# An antibody Fv against a TonB C-terminal domain protein

We began with an antibody Fv whose heavy-chain and light-chain loops rested on neighboring helices and loops of its target, a TonB C-terminal domain-containing protein from Mesorhizobium. Every structure and binding outcome here was computed rather than measured.

The target sequence, possibly one domain of the protein: MRAVVVLGLIICAGTARASELEVLLSEKIGGCLVIPVDIATPFKVTFEVTLDKADKAQTVAVVAYEPLSESMAKAAPILAHGVKRCWPQGIKTNPVRFTFSMDE

The starting design: VH: EVQLQQSGPELVKPGASVKISCKASGYTSTYATINWVKQSHGKSLEWIGDIGTRSGSTSYNQKFKARATLTVDKSSSTAYMELRSLTSEDSAVYYCVKVGFPREPDYNNDVWGTGTTVTVSS VL: DIVMTQSPASLAVSLGQRATISCRASKSDDDDGYDYLHWYQQKPGQPPKLLIYLASNLQSGVPVRFSGSGSGTDFTLNIHPVEEEDVATYYCQHHSPDGWTFGSGTKLEIK

A model of the two together, with the target as the first chain:
């Protein structure tokens, strides 16, 4: 079993390196996010997260998803809400773009 | 099956520190968090904080932040929780809880450690 | 900070009857989606065991006589029919970016 967080774009102002942020998000999002049972694997969803002044997730936008299916179109916004609720403490990078994938 | 074995009971004096270990064994995902939870006798459970097992990144409950330190030893798959400046209010059972990566029938299933009883007495 | 208030603190139920346990959040976390509220069972001398996740979803291996409902600030765990093995303390737990918050617990006994 594997989920991978891949950062697509990091805006200069963050203190963490890209690989460190990927590991942190994989741990914290992967440990919190609940995946609807009716989503078939493999899938990927790319999110862009903006932070408010208190470094809490303010917006989570769905940038892209795979496969391009009706089920993923419905699931991606649900997963984005989960990302917002699961957003960890201590991230200063703003915005953050990353891909959450489930390979199996 | 992932199992979390915690260190044995601690009897300590007020003002001292305690460091509890939590060793993971069995199959484990590449990415996980270890959470720490306090359960006082006759009281509810309190979350102390968490740590990412690969990143070492920590989050703390503000109530504990000044006195608690979470660490991991990646090579031994062991997480640690140190609690300083102990008082009688810190007498409790402390659990580590592994929250892992989603995927498969049991991905939402937390793994709870065996518990470590800490007794603070003069 | 969200406070989770459970009621009742203890409850005695005859075998085969319904046990109803309530959990109330001091404020709604947000309108965006799933309620990140979970129910745990703890038997004496054991760590807590997850029963229900996201308010209403049954964890694998948990009997269907357990069910969860509710949203926003008010959540309920139902056990019907109650069996002897259900003697335990039950906790609700809310998960947010600020961490985990547990209810005070409800002790279930058999009359």
């Amino acid at each position: 079993m594997r989920a991978v967080v891949v950062l697509g774009l990091i805006i200069c102002a963050g203190t963490a390196r890209a690989s460190e942020l990927e590991v942190l998000l994989s741990e914290k999002i992967g440990g919190c996010l609940v995946i609807p049972v009716d989503i078939a694997t493999p899938f990927k969803v790319t999110f862009e997260v903006t932070l408010d002044k208190a470094d809490k997730a303010q917006t989570v936008a769905v940038v892209a998803y795979e496969p391009l299916s009706e089920s993923m179109a419905k699931a991606a916004p649900i997963l984005a809400h989960g990302v917002k609720r699961c957003w960890p403490q201590g991230i200063k990078t703003n915005p953050v773009r990353f891909t959450f994938s489930m390979d199996e | 099956e992932v199992q979390l074995q915690q260190s044995g009971p601690e009897l300590v004096k007020p003002g001292a520190s305690v460091k509890i270990s939590c060793k993971a064994s069995g199959y484990t995902s590449t990415y996980a968090t270890i959470n720490w939870v306090k359960q006082s006798h006759g009281k509810s459970l309190e979350w102390i904080g968490d740590i990412g097992t690969r990143s070492g990144s920590t989050s703390y409950n503000q109530k504990f932040k000044a006195r608690a330190t979470l660490t991991v030893d990646k090579s031994s798959s062991t997480a640690y929780m140190e609690l300083r400046s102990l008082t009688s209010e810190d007498s409790a059972v402390y659990y580590c809880v592994k929250v892992g990566f989603p995927r498969e029938p049991d991905y939402n299933n937390d793994v709870w450690g065996t518990g470590t009883t800490v007794t603070v007495s003069s | 900070d969200i406070v989770m208030t459970q009621s009742p603190a203890s409850l005695a139920v005859s075998l085969g009857q319904r046990a109803t346990i309530s959990c109330r959040a001091s404020k709604s976390d947000d309108d965006d989606g799933y309620d990140y509220l979970h129910w745990y069972q703890q038997k004496p001398g054991q760590p807590p065991k997850l029963l229900i996740y996201l308010a209403s979803n049954l964890q694998s291996g948990v009997p269907v006589r357990f069910s969860g409902s509710g949203s926003g600030t008010d959540f309920t765990l139902n056990i019907h029919p109650v069996e002897e093995e259900d003697v335990a303390t039950y906790y609700c737990q809310h998960h947010s970016p600020d961490g985990w918050t547990f209810g005070s617990g409800t002790k279930l006994e058999i009359k």

Numbering runs sequentially along each chain, not by an antibody scheme.

Heavy-chain CDR-H2 held one target helix: its Thr53, Arg54 and Ser55 hydrogen-bonded through their backbones to target Glu27, and its Asp50 formed a salt bridge with target Lys28. CDR-H3 reached toward target Gly30, Ile35 and Met102. Meanwhile, light-chain CDR-L1 lay along target Ile78, His81 and Arg85, with light-chain Asp29 pairing with that arginine.

## The heavy-chain loops at the Glu27 helix

The first variant combined heavy-chain S55D and F101P. Ser55 had hydrogen-bonded to target Glu27 through both backbone and side chain, and Phe101 had rested against target Ala3, Ser26 and Gly30. With both mutations included, the binder was predicted to fall far short of the running best, which remained the starting design.

The variant could not be placed reliably on the target. Aspartate may have repelled Glu27, while proline removed an aromatic ring and constrained the loop, but we could not separate their effects.

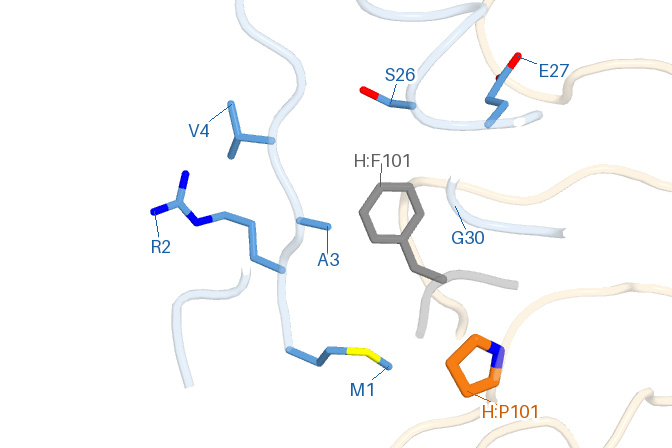
Heavy-chain F101P laid onto the earlier pose near target Ala3, Ser26, Glu27 and Gly30, with the old side chain gray, the new one orange and target residues blue. Dashes in these pictures mark polar contacts in a single prediction; the text follows the consensus of the predictions, so the two can differ.

## CDR-L1 along the His81 helix

Light-chain G33F replaced a glycine that only grazed target His81. The binder carrying it outperformed the running best in predicted binding, and the mutation was carried forward.

The new ring lay against target Ile78 and His81, and the pose shifted. Light-chain Asp31 gained a hydrogen bond to target His81, while some packing elsewhere was lost. The likely benefit was covering helix surface that glycine could not reach.

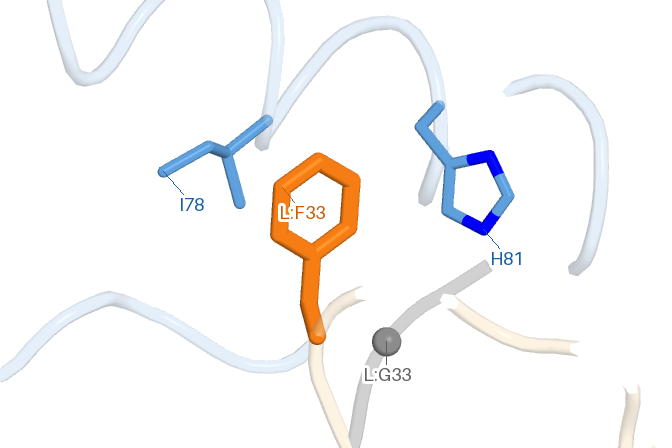
Light-chain G33F beside target Ile78 and His81, with the old binder laid onto the new pose.

Nearby, light-chain Y36T shortened a residue that leaned on target Val34 and Arg85. For this target, the prediction was unfavorable.

Threonine still touched Arg85 but missed Val34. The pose moved, and although other contacts formed, light-chain His95 lost its backbone hydrogen bond to target Arg85. Threonine was probably too short to span the surfaces that tyrosine had bridged.

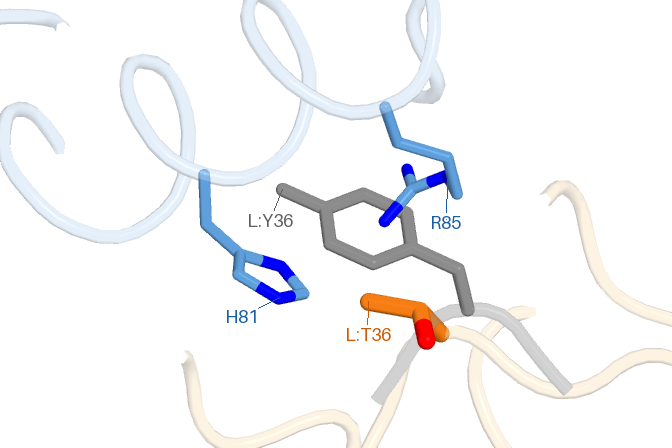
Light-chain Y36T beside target His81 and Arg85, with the old binder laid onto the new pose.

## The tip of CDR-H3

Heavy-chain P105D changed a proline that just brushed target Val37. Our model estimated that it boosted binding, so this variant became the running best.

The aspartate made no consistent target contact, leaving the gain without a direct explanation. Farther away, heavy-chain Ser55 and Ser57 settled against target Leu24, and the Ser57 backbone bonded to target Lys28, while CDR-H3 shed some contacts. Removing proline's constraint may have let the loops seat differently.

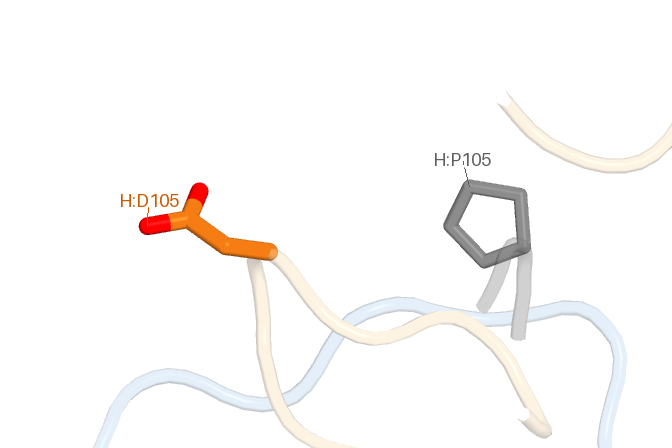
Heavy-chain P105D, with the old binder laid onto the new pose and no target residue close enough to draw.

Then came heavy-chain F101I. By now, Phe101 sat among target Leu33, Ile35, Phe43, Leu79, Phe100 and Met102. With isoleucine there, the binder was expected to track the running best closely, and Phe101 stayed.

Isoleucine touched target Gly30, Phe100 and Met102. This hydrophobic patch apparently accepted a branched nonpolar side chain in place of a ring.

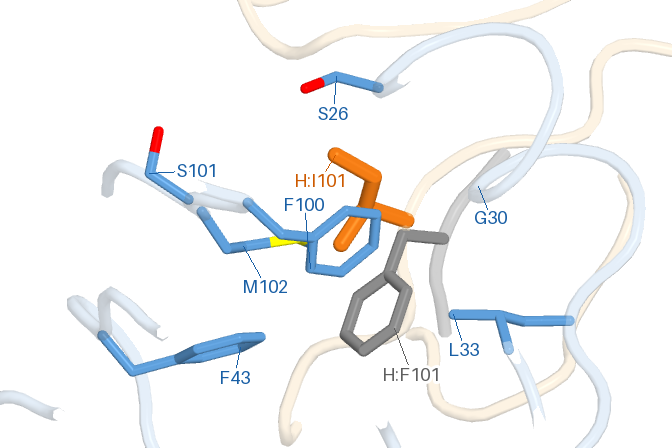
Heavy-chain F101I among target Gly30, Leu33, Phe43, Phe100 and Met102.

## CDR-H2 around Glu27 and Lys28

Heavy-chain G52K put a long, positive side chain where glycine had scarcely met target Glu27 and Lys28. This binder was predicted to underperform the running best by a wide margin.

Lysine did reach Glu27, but heavy-chain Asp50 lost its salt bridge to target Lys28, and heavy-chain Thr53 and Tyr31 lost their holds on Glu27. A nearby opposite charge can look inviting, yet the added bulk probably pried apart an existing network.

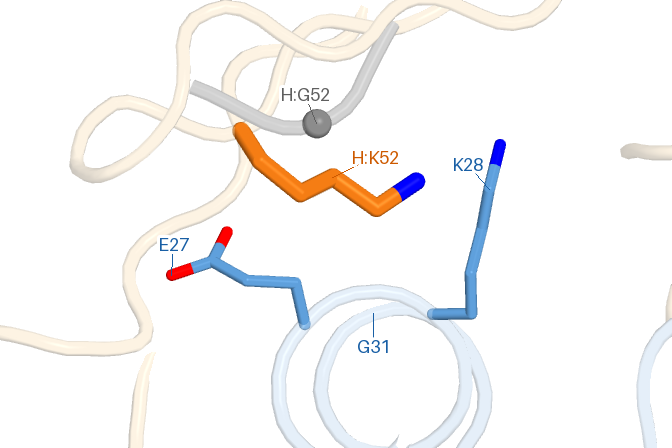
Heavy-chain G52K beside target Glu27, Lys28 and Gly31.

Heavy-chain R54Y replaced an arginine that lay against target Val23 and Glu27 and bonded to the latter through its backbone. The computed effect on binding was unfavorable.

Tyrosine kept the backbone bond and the Val23 contact but no longer packed against Glu27. As the pose shifted, heavy-chain Thr53 lost its bond to Glu27, and the loop's serines left target Leu24. A flexible, positive side chain probably suited this acidic spot better than a rigid ring.

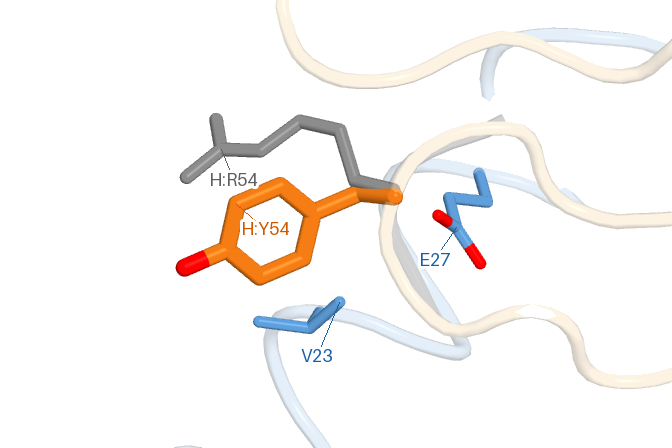
Heavy-chain R54Y beside target Val23 and Glu27, with the old binder laid onto the new pose.

## The Ile35 loop and its surroundings

The next variant paired heavy-chain P102R with light-chain S96G. The proline had only skimmed target Leu33 and Ile35, and the serine had hardly reached target Arg85. Our model estimated that the pair strengthened binding, and both entered the running best.

Heavy-chain Arg102 bonded through its side chain to the backbone of target Gly31, and through its own backbone to that of target Ile35. Light-chain Gly96 remained marginal. Unlike proline, arginine has a backbone NH to donate, which made it the plausible contributor, although neither mutation was tried alone.

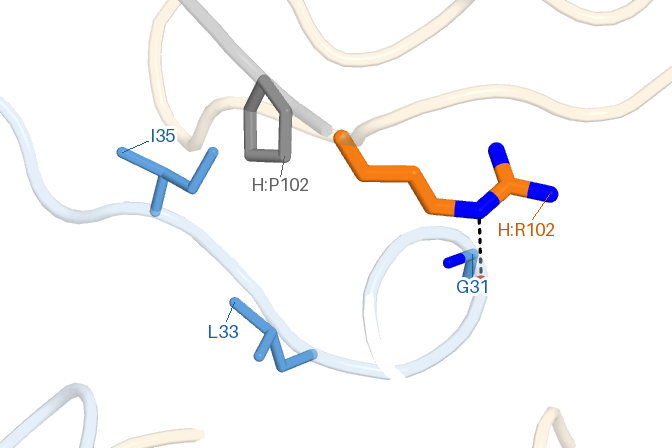
Heavy-chain P102R beside target Gly31, Leu33 and Ile35.

Light-chain Y34F removed the hydroxyl from a ring resting on target Val34. With this mutation, predicted binding stayed close to the running best, and it was not kept.

Phenylalanine held Val34 and also reached target Ile78, suggesting that the hydroxyl contributed little.

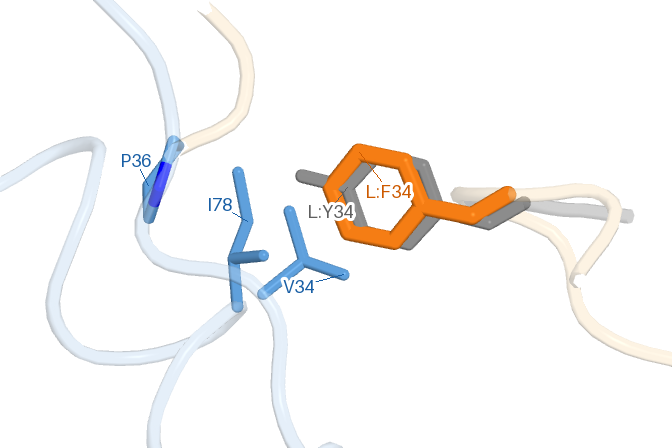
Light-chain Y34F near target Val34, Pro36 and Ile78.

Light-chain H95M changed a residue whose backbone bonded to target Arg85. The resulting binder matched the running best in modelled binding, without replacing it.

Methionine made the same bond, presumably because a backbone contact asked little of the side chain.

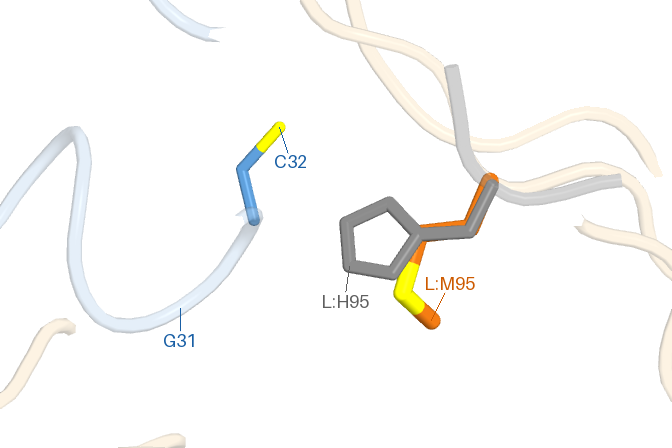
Light-chain H95M near target Gly31 and Cys32.

Over in CDR-H1, heavy-chain A32S added a hydroxyl at the fringe of target Glu27. The predicted effect was essentially none, and alanine stayed.

Serine remained just as peripheral, apparently finding no target partner for that hydroxyl.

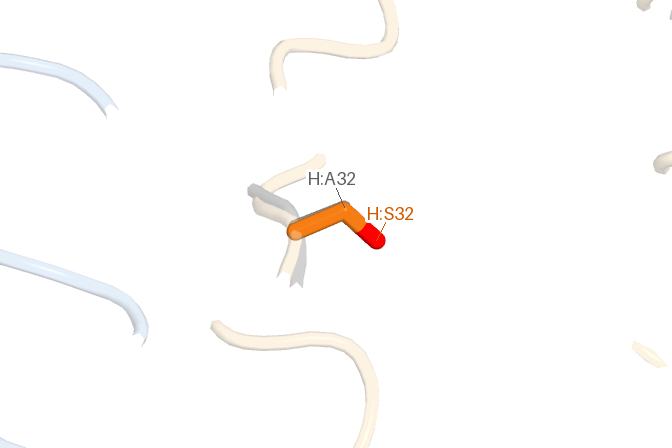
Heavy-chain A32S, with no target residue close enough to draw.

Heavy-chain R102T revisited the arginine bonded to the backbones of target Gly31 and Ile35. Our model estimated that it diminished binding.

Threonine made neither bond and only grazed target Glu104. The pose shifted, heavy-chain Arg103 let go of target Ile35 and Ile39, and heavy-chain Glu104 lost its backbone pairing with target Ile35. Since threonine also has a backbone NH, merely avoiding proline seemed insufficient; a longer hydrogen-bond donor probably helped hold the segment in register.

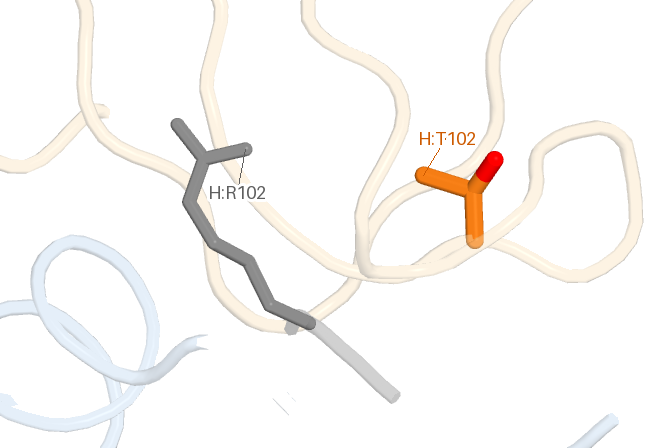
Heavy-chain R102T, with the old binder laid onto the new pose and no target residue near enough to draw.

Heavy-chain D105W and light-chain Y34W came together, replacing residues that by then rested on target Val37 and Val34, respectively. With both tryptophans included, the binder was expected to underperform the running best.

Heavy-chain Trp105 still touched Val37. Light-chain Trp34, however, left Val34 and only brushed target Arg85, while light-chain Phe33 lost target Ile78. Crowding in CDR-L1 was a reasonable suspect, but the pairing left the cause uncertain.

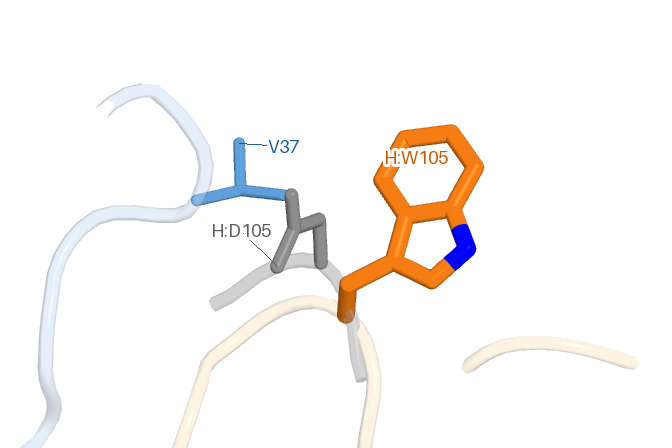
Heavy-chain D105W beside target Val37.

## CDR-L3 and the neighboring heavy-chain loops

Light-chain P97A replaced a proline lying against target Arg85. The binder carrying it was predicted to bind about as well as the running best, so proline stayed.

Alanine touched target Cys86 instead, and light-chain Tyr36 regained target Val34, apparently an even trade.

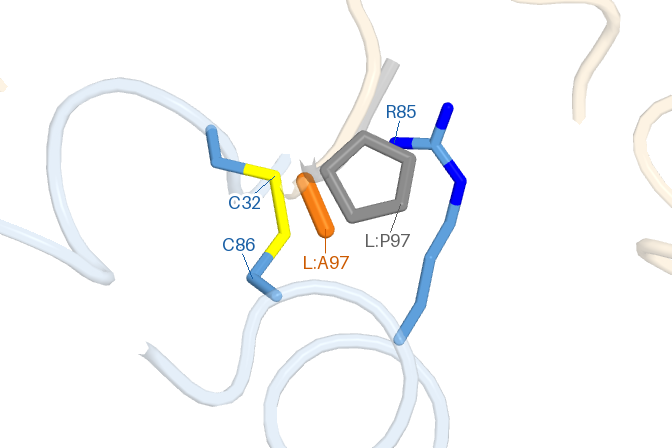
Light-chain P97A near target Cys32, Arg85 and Cys86.

Heavy-chain I51S altered a residue with only a glancing contact to target Lys28. The computed result was neutral, and the mutation was left behind.

Serine had no persistent target contact. Unlike its neighbors in CDR-H2, this position seemed to contribute little to recognition.

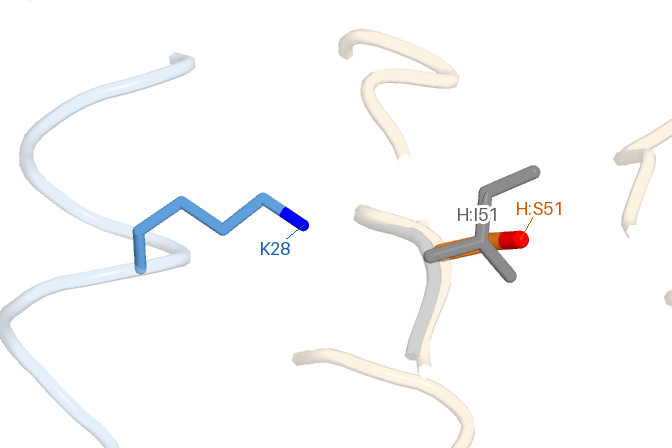
Heavy-chain I51S near target Lys28.

Heavy-chain R102W was combined with light-chain D98Y. The arginine had bonded to target Gly31 and Ile35, while the aspartate had scarcely reached target Gln89. Our model estimated that the pair weakened binding.

Yet tryptophan preserved both bonds and added packing against target Cys32 and Val34. Tyrosine bonded to the backbone of target Trp87 and leaned on Gln89. Heavy-chain Phe101 did lose target Ile35, but the contacts did not clearly explain the decline, and neither mutation could be singled out.

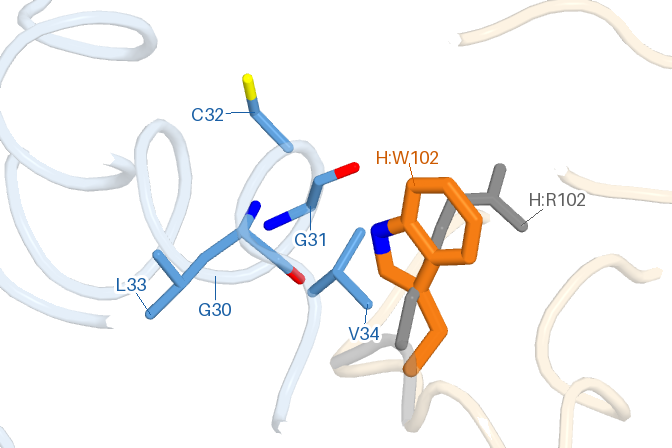
Heavy-chain R102W beside target Gly30, Gly31, Cys32, Leu33 and Val34.

Heavy-chain Y107N removed a ring that now only skimmed target Val34. With asparagine included, the binder was predicted to stay level with the running best, which was retained.

Asparagine made no lasting target contact, and light-chain Tyr36 picked up Val34. The heavy-chain ring appeared dispensable in this pose.

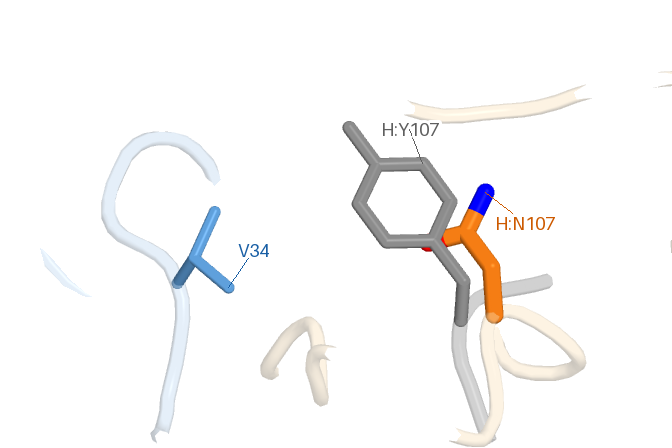
Heavy-chain Y107N near target Val34.

## The whole interface

The overall best design carried heavy-chain P102R and P105D with light-chain G33F and S96G. It was predicted to bind far better than the starting design, and its interface was modelled with confidence.

Its sequence: VH: EVQLQQSGPELVKPGASVKISCKASGYTSTYATINWVKQSHGKSLEWIGDIGTRSGSTSYNQKFKARATLTVDKSSSTAYMELRSLTSEDSAVYYCVKVGFRREDDYNNDVWGTGTTVTVSS VL: DIVMTQSPASLAVSLGQRATISCRASKSDDDDFYDYLHWYQQKPGQPPKLLIYLASNLQSGVPVRFSGSGSGTDFTLNIHPVEEEDVATYYCQHHGPDGWTFGSGTKLEIK

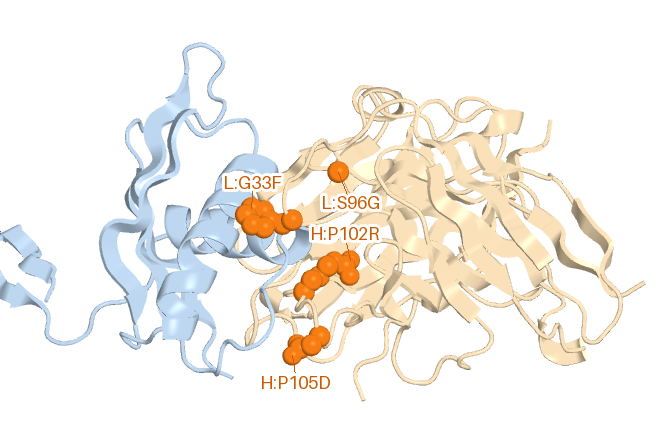
The final complex, with the target pale blue, the binder pale orange and side chains that differ from the start as orange spheres.

So what did this target want? At target Glu27 and Lys28, the predictions favored a close-fitting CDR-H2: heavy-chain Asp50 for the salt bridge, tiny Gly52, flexible and positive Arg54, and small polar residues at 53, 55 and 57.

In CDR-H3, they favored a hydrophobic side chain at heavy-chain 101, either phenylalanine or isoleucine, against target Phe100 and Met102. Beside it, they favored heavy-chain Arg102 reaching target Gly31, with the loop's backbone paired to target Ile35, and aspartate over proline at heavy-chain 105.

Across the interface, they favored aromatic rings at light-chain 33, 34 and 36, covering target Ile78, His81, Val34 and Arg85, with light-chain Asp29 and Asp31 supplying polar contacts.

The predictions argued against bulk at heavy-chain 52, tyrosine at heavy-chain 54, and shortening heavy-chain 102 or light-chain 36 to threonine. They also disfavored, though only as pairs, heavy-chain S55D with F101P and both combinations that introduced tryptophan. Overall, they favored covering exposed target surface while preserving the hydrogen bonds around target Glu27 and Ile35.